The target is an oxidoreductase from Actinomycetota.

Target sequence: MPANSESDSHAFDDLVAAADAPVYLVTVSAGGERSGCLVGFASQVGIDPARFLVCLSKANHTYRVAPHAEFAAVHLVGADDTGLAALFGAETGDRTDKFDRCRWRPGPHGVPVLLDAVAWFCGRILTRYDFGDHVGFVLAPEDGEAPADAPAVLRFHHVAAMRPGHPA

Starting binder sequence: SESYEEQFERQRQALLAASSQEEREAVVEEMYDLLDEIEENEDISESDRQIKDIALILIAIYYPGGEALYLRRRARKQ

Co-folded model of the target and the binder:
């Protein structure tokens, strides 16, 4: 008797959910324009030298700014700060500058740094890879700030499981 | 009648379970309908604001092209 072929596996999806990757906010600046977005596909991809990959959706406005950018800032969001994440995840056609609705400053190379992020680093964009609906940007990390103790951060699976109005 | 929380819970499950672009888009359309209704309500609760935040985050993560869809919906309201 062969194994149950109807146990169609969503194993890839289940693995990605179990890994529970952090949600990142990525900001760029180019040609006098600043932009930022929520990024869910990101990881360290090299150790010596250190390399970090962030993937931007081709449908995102930040992707249109990023081809002209030399640097990006990558931010972690506090576990309970869904407002900051939603602000940068909003692709709803809101014409309001997101940076008028959050605390930020110009960071290294003029790249916006989000003051309410729990950690950030700025990196130089080395290479771009077309992954289909997303483009990967490989960063060489430079300046950044992070707490000595590991902060509680917003994650993929945690957001997907949140129940509005209930304590964590 | 279904509360905002009940509608959102159903939509969240459907979005996470979707296996095609068509299925995701159909769910995202429903999610934007809910968000529009919440935004038209003058007395939204903290729970309603959290629904909006979480929905926007989920759309941003799981559905490439959400902005184009949102803009088409906005154009229909003019």
């Amino acid at each position: 008797m062969p194994a149950n072929s109807e146990s169609d596996s969503h194993a890839f999806d289940d693995l990605v959910a179990a890994a529970d990757a952090p949600v990142y906010l990525v900001t760029v600046s180019a040609g006098g324009e600043r932009s930022g977005c929520l990024v869910g596909f990101a990881s360290q991809v090299g150790i010596d030298p250190a390399r970090f990959l962030v993937c931007l959706s081709k449908a995102n406005h930040t992707y249109r700014v990023a081809p002209h950018a030399e640097f990006a800032a990558v931010h972690l969001v506090g576990a309970d700060d869904t407002g900051l994440a939603a602000l940068f995840g909003a692709e709803t056609g809101d014409r309001t500058d997101k940076f008028d609705r959050c605390r930020w400053r110009p960071g290294p190379h003029g790249v916006p740094v989000l003051l309410d992020a729990v950690a950030w680093f700025c990196g130089r964009i080395l290479t771009r890879y077309d992954f289909g609906d997303h483009v990967g940007f490989v960063l060489a990390p430079e300046d950044g700030e992070a707490p000595a103790d590991a902060p509680a951060v917003l994650r993929f699976h945690h957001v997907a499981a949140m129940r509005p109005g209930h304590p964590a | 009648s279904e509360s905002y929380e009940e509608q959102f819970e159903r939509q969240r499950q459907a979005l996470l379970a979707a296996s095609s672009q068509e299925e995701r888009e159909a769910v995202v359309e429903e999610m934007y309908d809910l968000l529009d209704e919440i935004e038209e309500n003058e007395d939204i609760s903290e729970s309603d604001r959290q629904i909006k935040d979480i929905a926007l985050i989920l759309i941003a993560i799981y559905y490439p092209g959400g902005e184009a869809l949102y803009l088409r919906r906005r154009a229909r309201k003019q």

All structures and binding outcomes here are predictions made by computer, not measurements.

The first variant changes binder Glu5 to Asp and is predicted to leave binding about the same. Glu5, in helix 1, only grazes target Pro164 and His166, and the shorter Asp still grazes Pro164. The charge is kept and there is little contact to lose. The starting design remains the incumbent, the best design so far and the one on which the next variant is built.

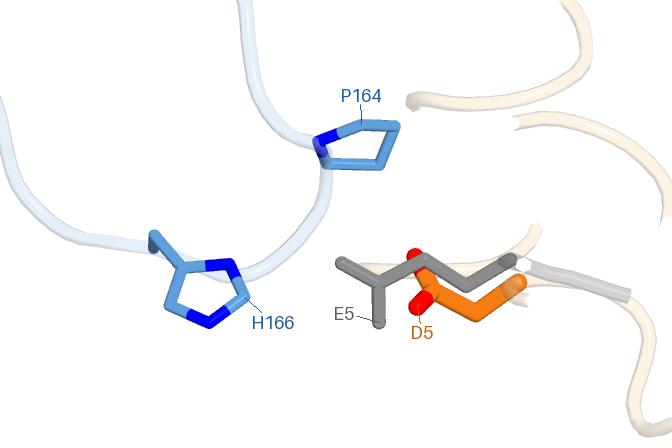
Glu5 to Asp beside target Pro164 and His166, with the old side chain in gray, the new one in orange and target residues in blue. Throughout, dashed lines are the polar contacts of just the one model drawn; the text goes by what most predictions agree on, which may be fewer bonds.

Mutating binder Ala60 to Leu is predicted to impair binding severely. Ala60, in helix 3, rests against target Gly89. Glycine has no side chain, so a residue packed there lies close to the target's backbone, probably with room for little more than a methyl group. With Leu the complex cannot be modelled with confidence, so crowding is only an inference. Ala60 stays.

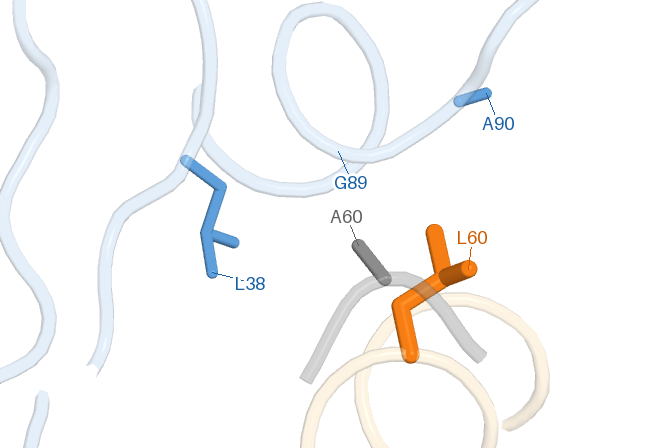
Ala60 to Leu, shown with target Leu38, Gly89 and Ala90.

Ser47 to Ile and Leu58 to Pro, made together in the binder's helix 3, are predicted to be highly damaging. In the incumbent, Ser47 lightly brushes target Pro164 and Gly165, while Leu58 packs against target Val159 and Ala160. The variant yields no reliable binding arrangement and is dropped. Proline is the natural suspect, since it lacks the backbone NH that a helix needs for hydrogen bonding, but the two mutations are not tested apart.

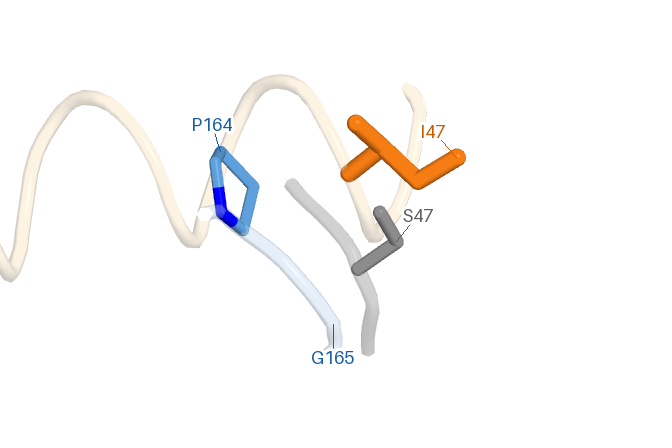
Ser47 to Ile near target Pro164 and Gly165.

At the same binder positions, Ser47 to Glu with Leu58 to Arg is predicted to impair binding. Glu47 makes no lasting contact. Arg58 still lies against target Val159 and hydrogen-bonds to its backbone, but no longer reaches Ala160. The binder shifts: its Asp53 gains hydrogen bonds to target Thr82 and Gly83, while its Phe8 and Gln50 leave target Pro164 and its Leu16 leaves Ala160. The new polar contacts apparently do not repay the lost packing, and neither mutation is kept.

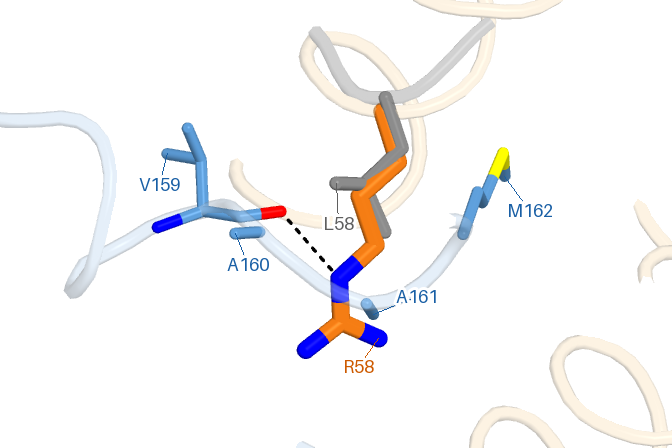
Leu58 to Arg alongside target Val159, Ala160, Ala161 and Met162.

The predicted effect of binder Asp53 to Gly is damaging. From helix 3, Asp53 packs against Thr82 and Ala86 in a target helix, whereas Gly retains only a faint touch on Ala86. Binder Leu58 also loses target Ala160, though a little packing is gained at target Arg163 and Pro164. Removing the side chain gives up contact surface, and glycine's flexibility may weaken the helix too. The incumbent is unchanged.

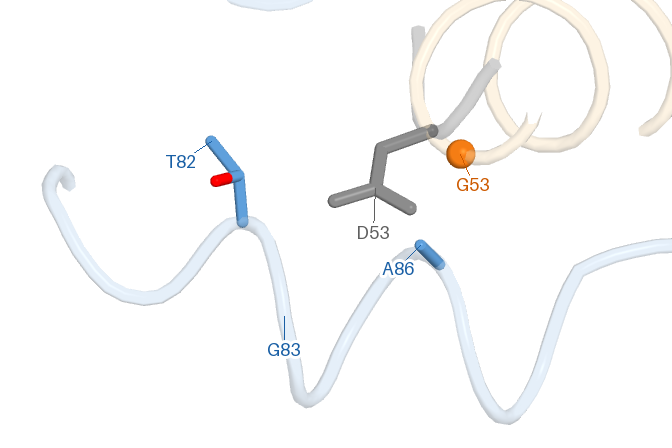
Asp53 to Gly opposite target Thr82, Gly83 and Ala86.

Changing binder Tyr70 to Ser is predicted to improve binding. The Tyr ring, on helix 4, lies against Thr92 and Gly93 in a target loop, while Ser instead hydrogen-bonds to the backbone of target Glu91. Other binder residues engage the same loop: Tyr32 bonds to the Glu91 backbone, and Leu56 forms a backbone-to-backbone hydrogen bond with Ala90 and packs against Thr92. Leu58 does lose target Ala160. A plausible reading is that the small hydroxyl side chain lets the loop settle closer while giving it a polar partner. This variant becomes the incumbent.

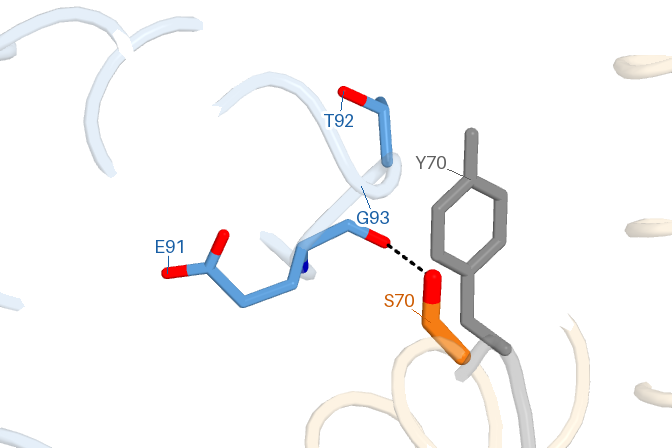
Tyr70 to Ser at the target loop of Glu91, Thr92 and Gly93.

On this new background, binder Glu67 to Phe is predicted to be damaging. Glu67, in helix 4, packs against target Glu91 despite their like charges. Phe removes that repulsion and spreads over target Glu91, Thr92 and Gly93, but the loop's hydrogen bonds with binder Tyr32 and Leu56 disappear, as does Leu56's packing on Thr92. The ring may disturb the loop's fit by more than its own contacts are worth. Glu67 is retained.

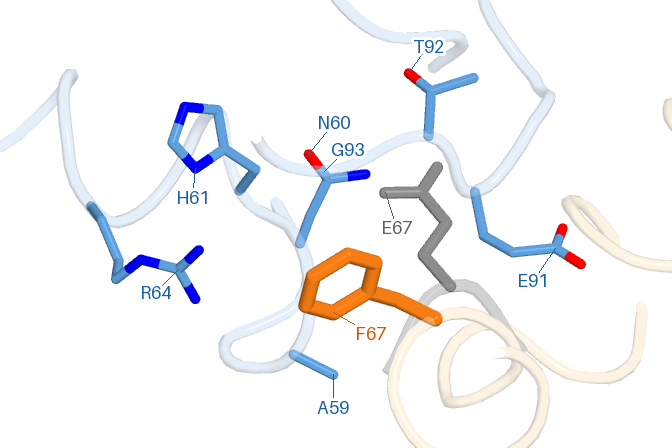
Glu67 to Phe among target His61, Arg64, Glu91, Thr92 and Gly93.

Binder Leu56 to Glu is predicted to impair binding. Leu56, in helix 3, packs against target Ala90 and Thr92 and shares a backbone hydrogen bond with Ala90, whereas Glu packs only against Ala86. Binder Tyr32, Ile59 and Ala60 lose contacts as well, although Glu67 gains bonds to the target loop. Glu has the same backbone atoms as Leu, so the nonpolar side chain probably helps hold the loop where that backbone bond can form. Leu56 stays.

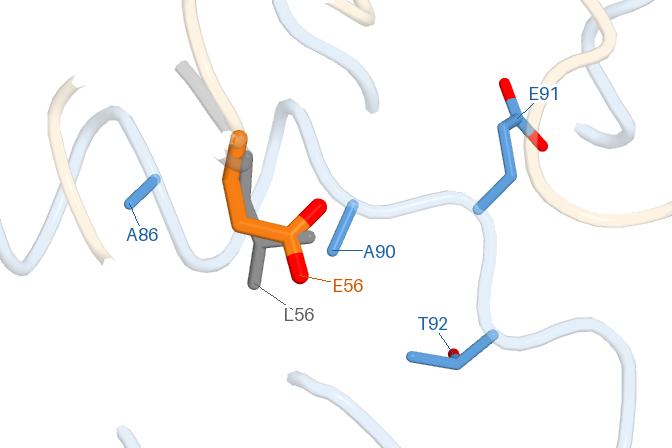
Leu56 to Glu near target Ala86, Ala90, Glu91 and Thr92.

Pairing Lys52 to Ala with Ile59 to Val, both in the binder's helix 3, is predicted to be damaging. Lys52 just reaches target Thr92 and Ile59 packs against target Ala90, but neither shorter replacement keeps a steady contact. The loop again loses its hydrogen bonds with binder Tyr32 and Leu56, while binder Arg12 gains bonds to the target backbone at Ala161 and Met162. Shortening Ile59 may remove a support for the loop, though the loss of Lys52 could also matter. The pair is discarded.

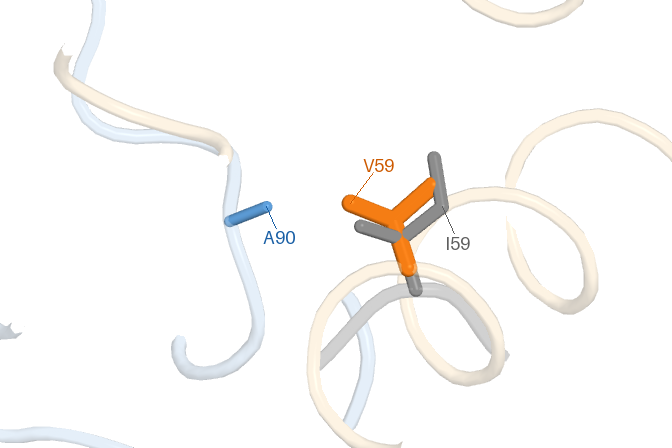
Ile59 to Val beside target Ala90.

The binder mutations Asp53 to Thr and Arg74 to Leu together are predicted to impair binding. Thr53 packs against target Ala86, as Asp does in the incumbent, and adds Thr82. Leu74, in helix 4, keeps Arg's packing against target Gly93 and avoids its like-charge approach to target Arg95, but cannot make its hydrogen bond to the Gly93 backbone. Binder Ile57 also loses target Leu38. The missing bond is one possible cause, with neither mutation isolated, and both are set aside.

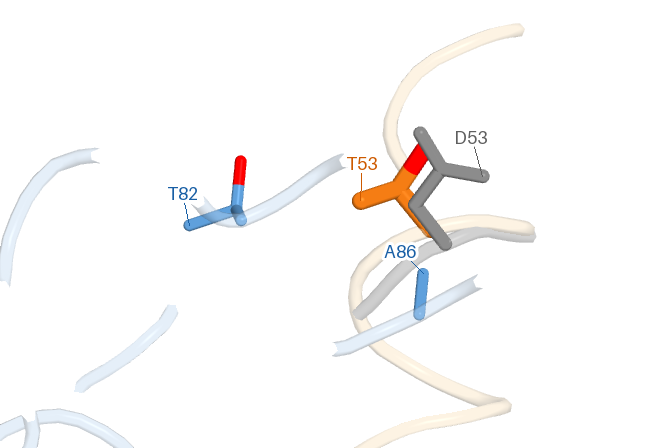
Asp53 to Thr facing target Thr82 and Ala86.

Binding is also predicted to be impaired by binder Phe8 to His combined with Asp53 to Ser. His8, in helix 1, packs against target Pro164 as Phe does, though with a more polar ring. Ser53 only skims target Thr82 and Ala86, where Asp packs against Ala86. Either change could be responsible, but Gly, Thr and Ser at position 53 have now each appeared in a poorer variant, which suggests that Asp suits the site. The incumbent stands.

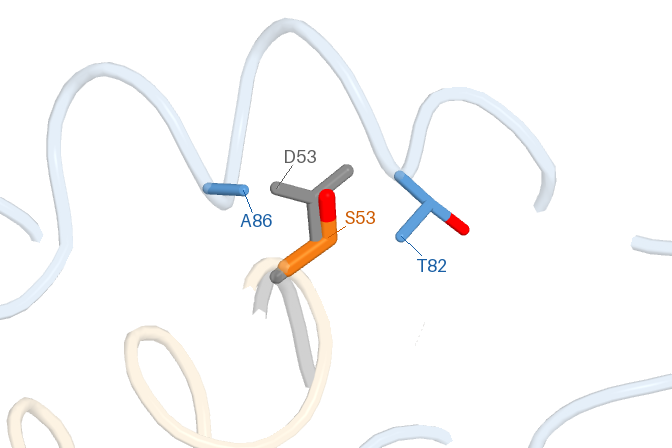
Asp53 to Ser next to target Thr82 and Ala86.

In the binder's helix 4, Glu67 to Trp with Ser70 to Ala is predicted to be damaging. Trp keeps the packing against target Glu91 and adds a hydrogen bond to the backbone of target Ala59. Ala70, lacking a hydroxyl, gives up Ser's bond to the Glu91 backbone and hardly contacts that residue. Binder Tyr32 and Leu56 lose their bonds to the loop, as they do with Phe67 alone. Both the bulky ring and the missing hydroxyl may contribute, and neither is carried forward.

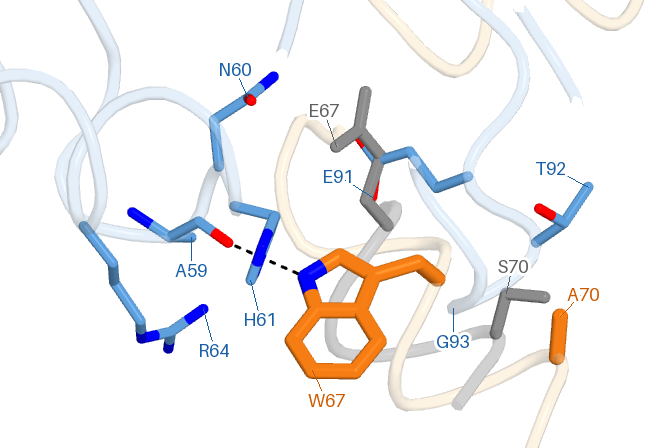
Glu67 to Trp and Ser70 to Ala, with target Ala59, Glu91, Thr92 and Gly93.

Binder Glu5 to Leu is predicted to be tolerated, with no clear gain. In the incumbent, Glu5 packs against target Pro164, and Leu does the same. A salt bridge appears elsewhere, between binder Glu67 and target Arg64, without moving the outcome. Position 5 seems largely indifferent to charge, and Glu stays.

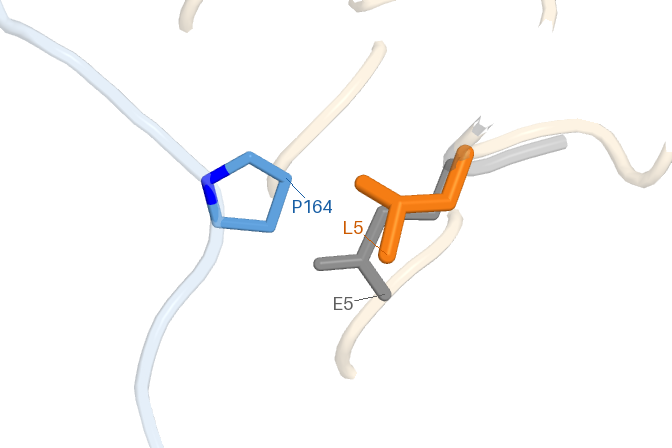
Glu5 to Leu against target Pro164.

Predicted binding is essentially unchanged by binder Leu16 to Met. Both side chains pack from helix 1 against target Ala160, as one might expect of nonpolar residues of similar size. Elsewhere, binder Leu58 regains Ala160 and the salt bridge to target Arg64 appears again, while binder Ala60 loses target Leu38. With no net benefit, the incumbent keeps Leu16.

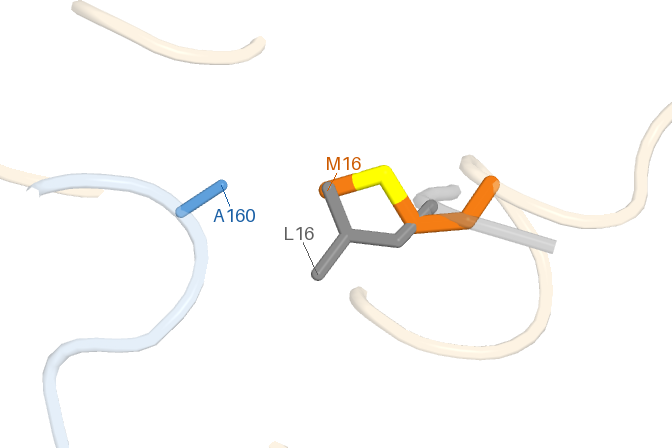
Leu16 to Met against target Ala160.

Together, binder Glu5 to Ser and Leu58 to Met are predicted to be neutral. Ser5 loses steady contact with target Pro164, and Met58 only brushes target Val159, against which Leu packs. The Arg64 salt bridge with binder Glu67 forms here too. Unless the effects cancel, neither lost contact is essential, and position 58 can take another helix-friendly nonpolar residue. The incumbent remains.

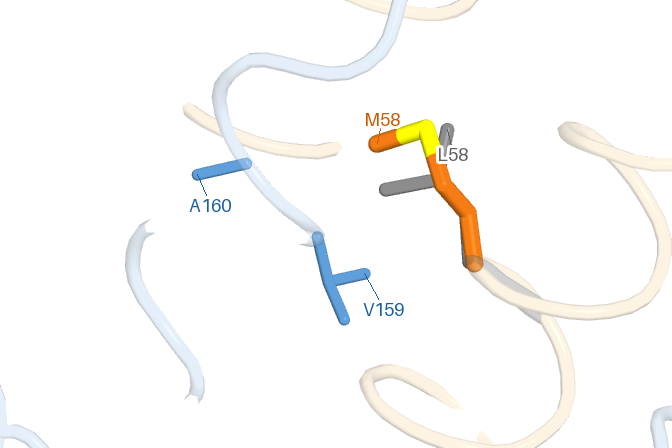
Leu58 to Met near target Val159 and Ala160.

A variant carrying binder Ser70 to Lys and Arg74 to Gln is predicted to impair binding. In the incumbent these residues hydrogen-bond to the target backbone at Glu91 and Gly93, respectively, but neither replacement holds a steady contact. The loop's bonds with binder Tyr32 and Leu56 vanish too. Lys and Gln can both donate hydrogen bonds, so reach and geometry probably matter as much as polarity here. Ser70 and Arg74 stay.

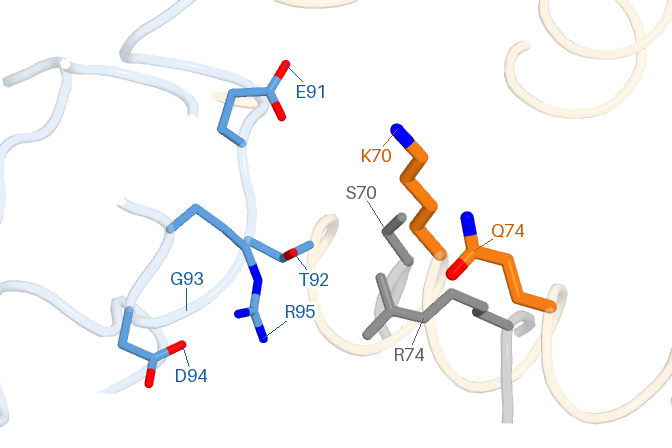
Ser70 to Lys and Arg74 to Gln along the target loop from Glu91 to Arg95.

Binder Ile54 to Leu with Tyr62 to Arg is predicted to be advantageous. Ile54, in helix 3, packs against target Met162, Arg163 and Pro164, and Leu keeps only Met162. Tyr62 grazes target Phe156, Val159 and Ala160, and Arg grazes only Phe156. These reduced contacts do not explain the gain, which may come from helix 1: binder Arg12 adds hydrogen bonds to the target backbone at Val159 and Met162, and binder Leu16 now packs against target Phe156 as binder Ile61 leaves it. The new side chains may let helix 1 seat better, but neither can be credited alone. Both are kept in the new incumbent.

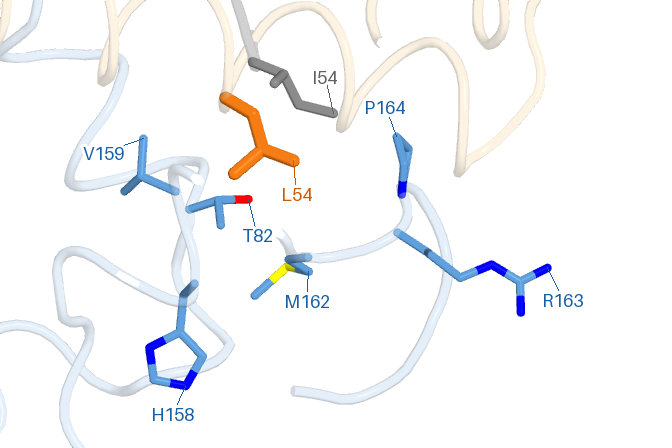
Ile54 to Leu, shown with target Val159, Met162, Arg163 and Pro164.

This incumbent is the best design overall. It carries Ile54 to Leu, Tyr62 to Arg and Tyr70 to Ser, its interface is modelled with confidence, and it is predicted to bind far better than the starting design.

Final binder sequence: SESYEEQFERQRQALLAASSQEEREAVVEEMYDLLDEIEENEDISESDRQIKDLALILIAIRYPGGEALSLRRRARKQ

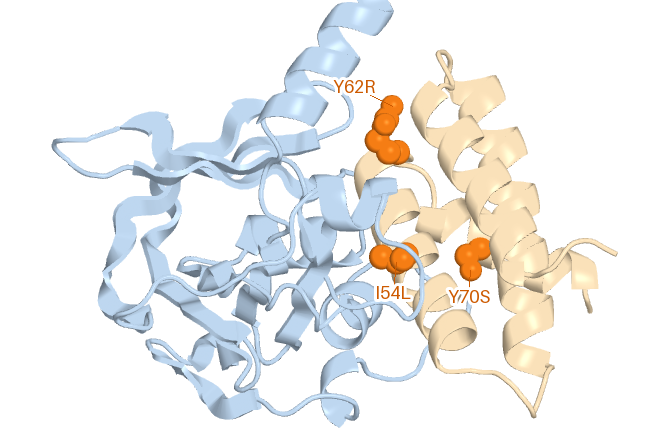
The whole final complex, with the target in pale blue, the binder in pale orange and the side chains that differ from the start as orange spheres.

For this target, the predictions favor a binder that combines nonpolar packing with hydrogen bonds to exposed backbone. Helix 3 supplies the center. Binder Ile57 and Ile61 pack against target Leu38 and Val159, though neither is tested by mutation. Position 60 appears to need a small residue against target Gly89, positions 56 and 59 suit Leu and Ile against target Ala90, and Asp53 suits target Thr82, Gly83 and Ala86.

On one side, the target loop from Ala90 to Gly93 is best served by hydrogen bonds from binder Tyr32, the Leu56 backbone, Arg74 and a small hydroxyl side chain at position 70. On the other, the target stretch from Phe156 to Pro164 takes backbone hydrogen bonds from binder Arg12 and packing from binder Phe8, Leu16, Ile51, Leu54 and Leu58, with Leu54 and Arg62 favored as a pair. Binder position 5 is permissive, and Met is tolerated at 16 and 58.

The predictions argue against bulk at binder position 60, aromatic rings at 67, Tyr at 70, an acid at 56 and glycine at 53. Less certainly, since they are seen only in paired mutations, they also disfavor Pro or Arg at 58, shortening Ile59 and replacing Arg74. An added contact or a relieved charge repulsion is not expected to help when it costs the hydrogen bonds to the target loop.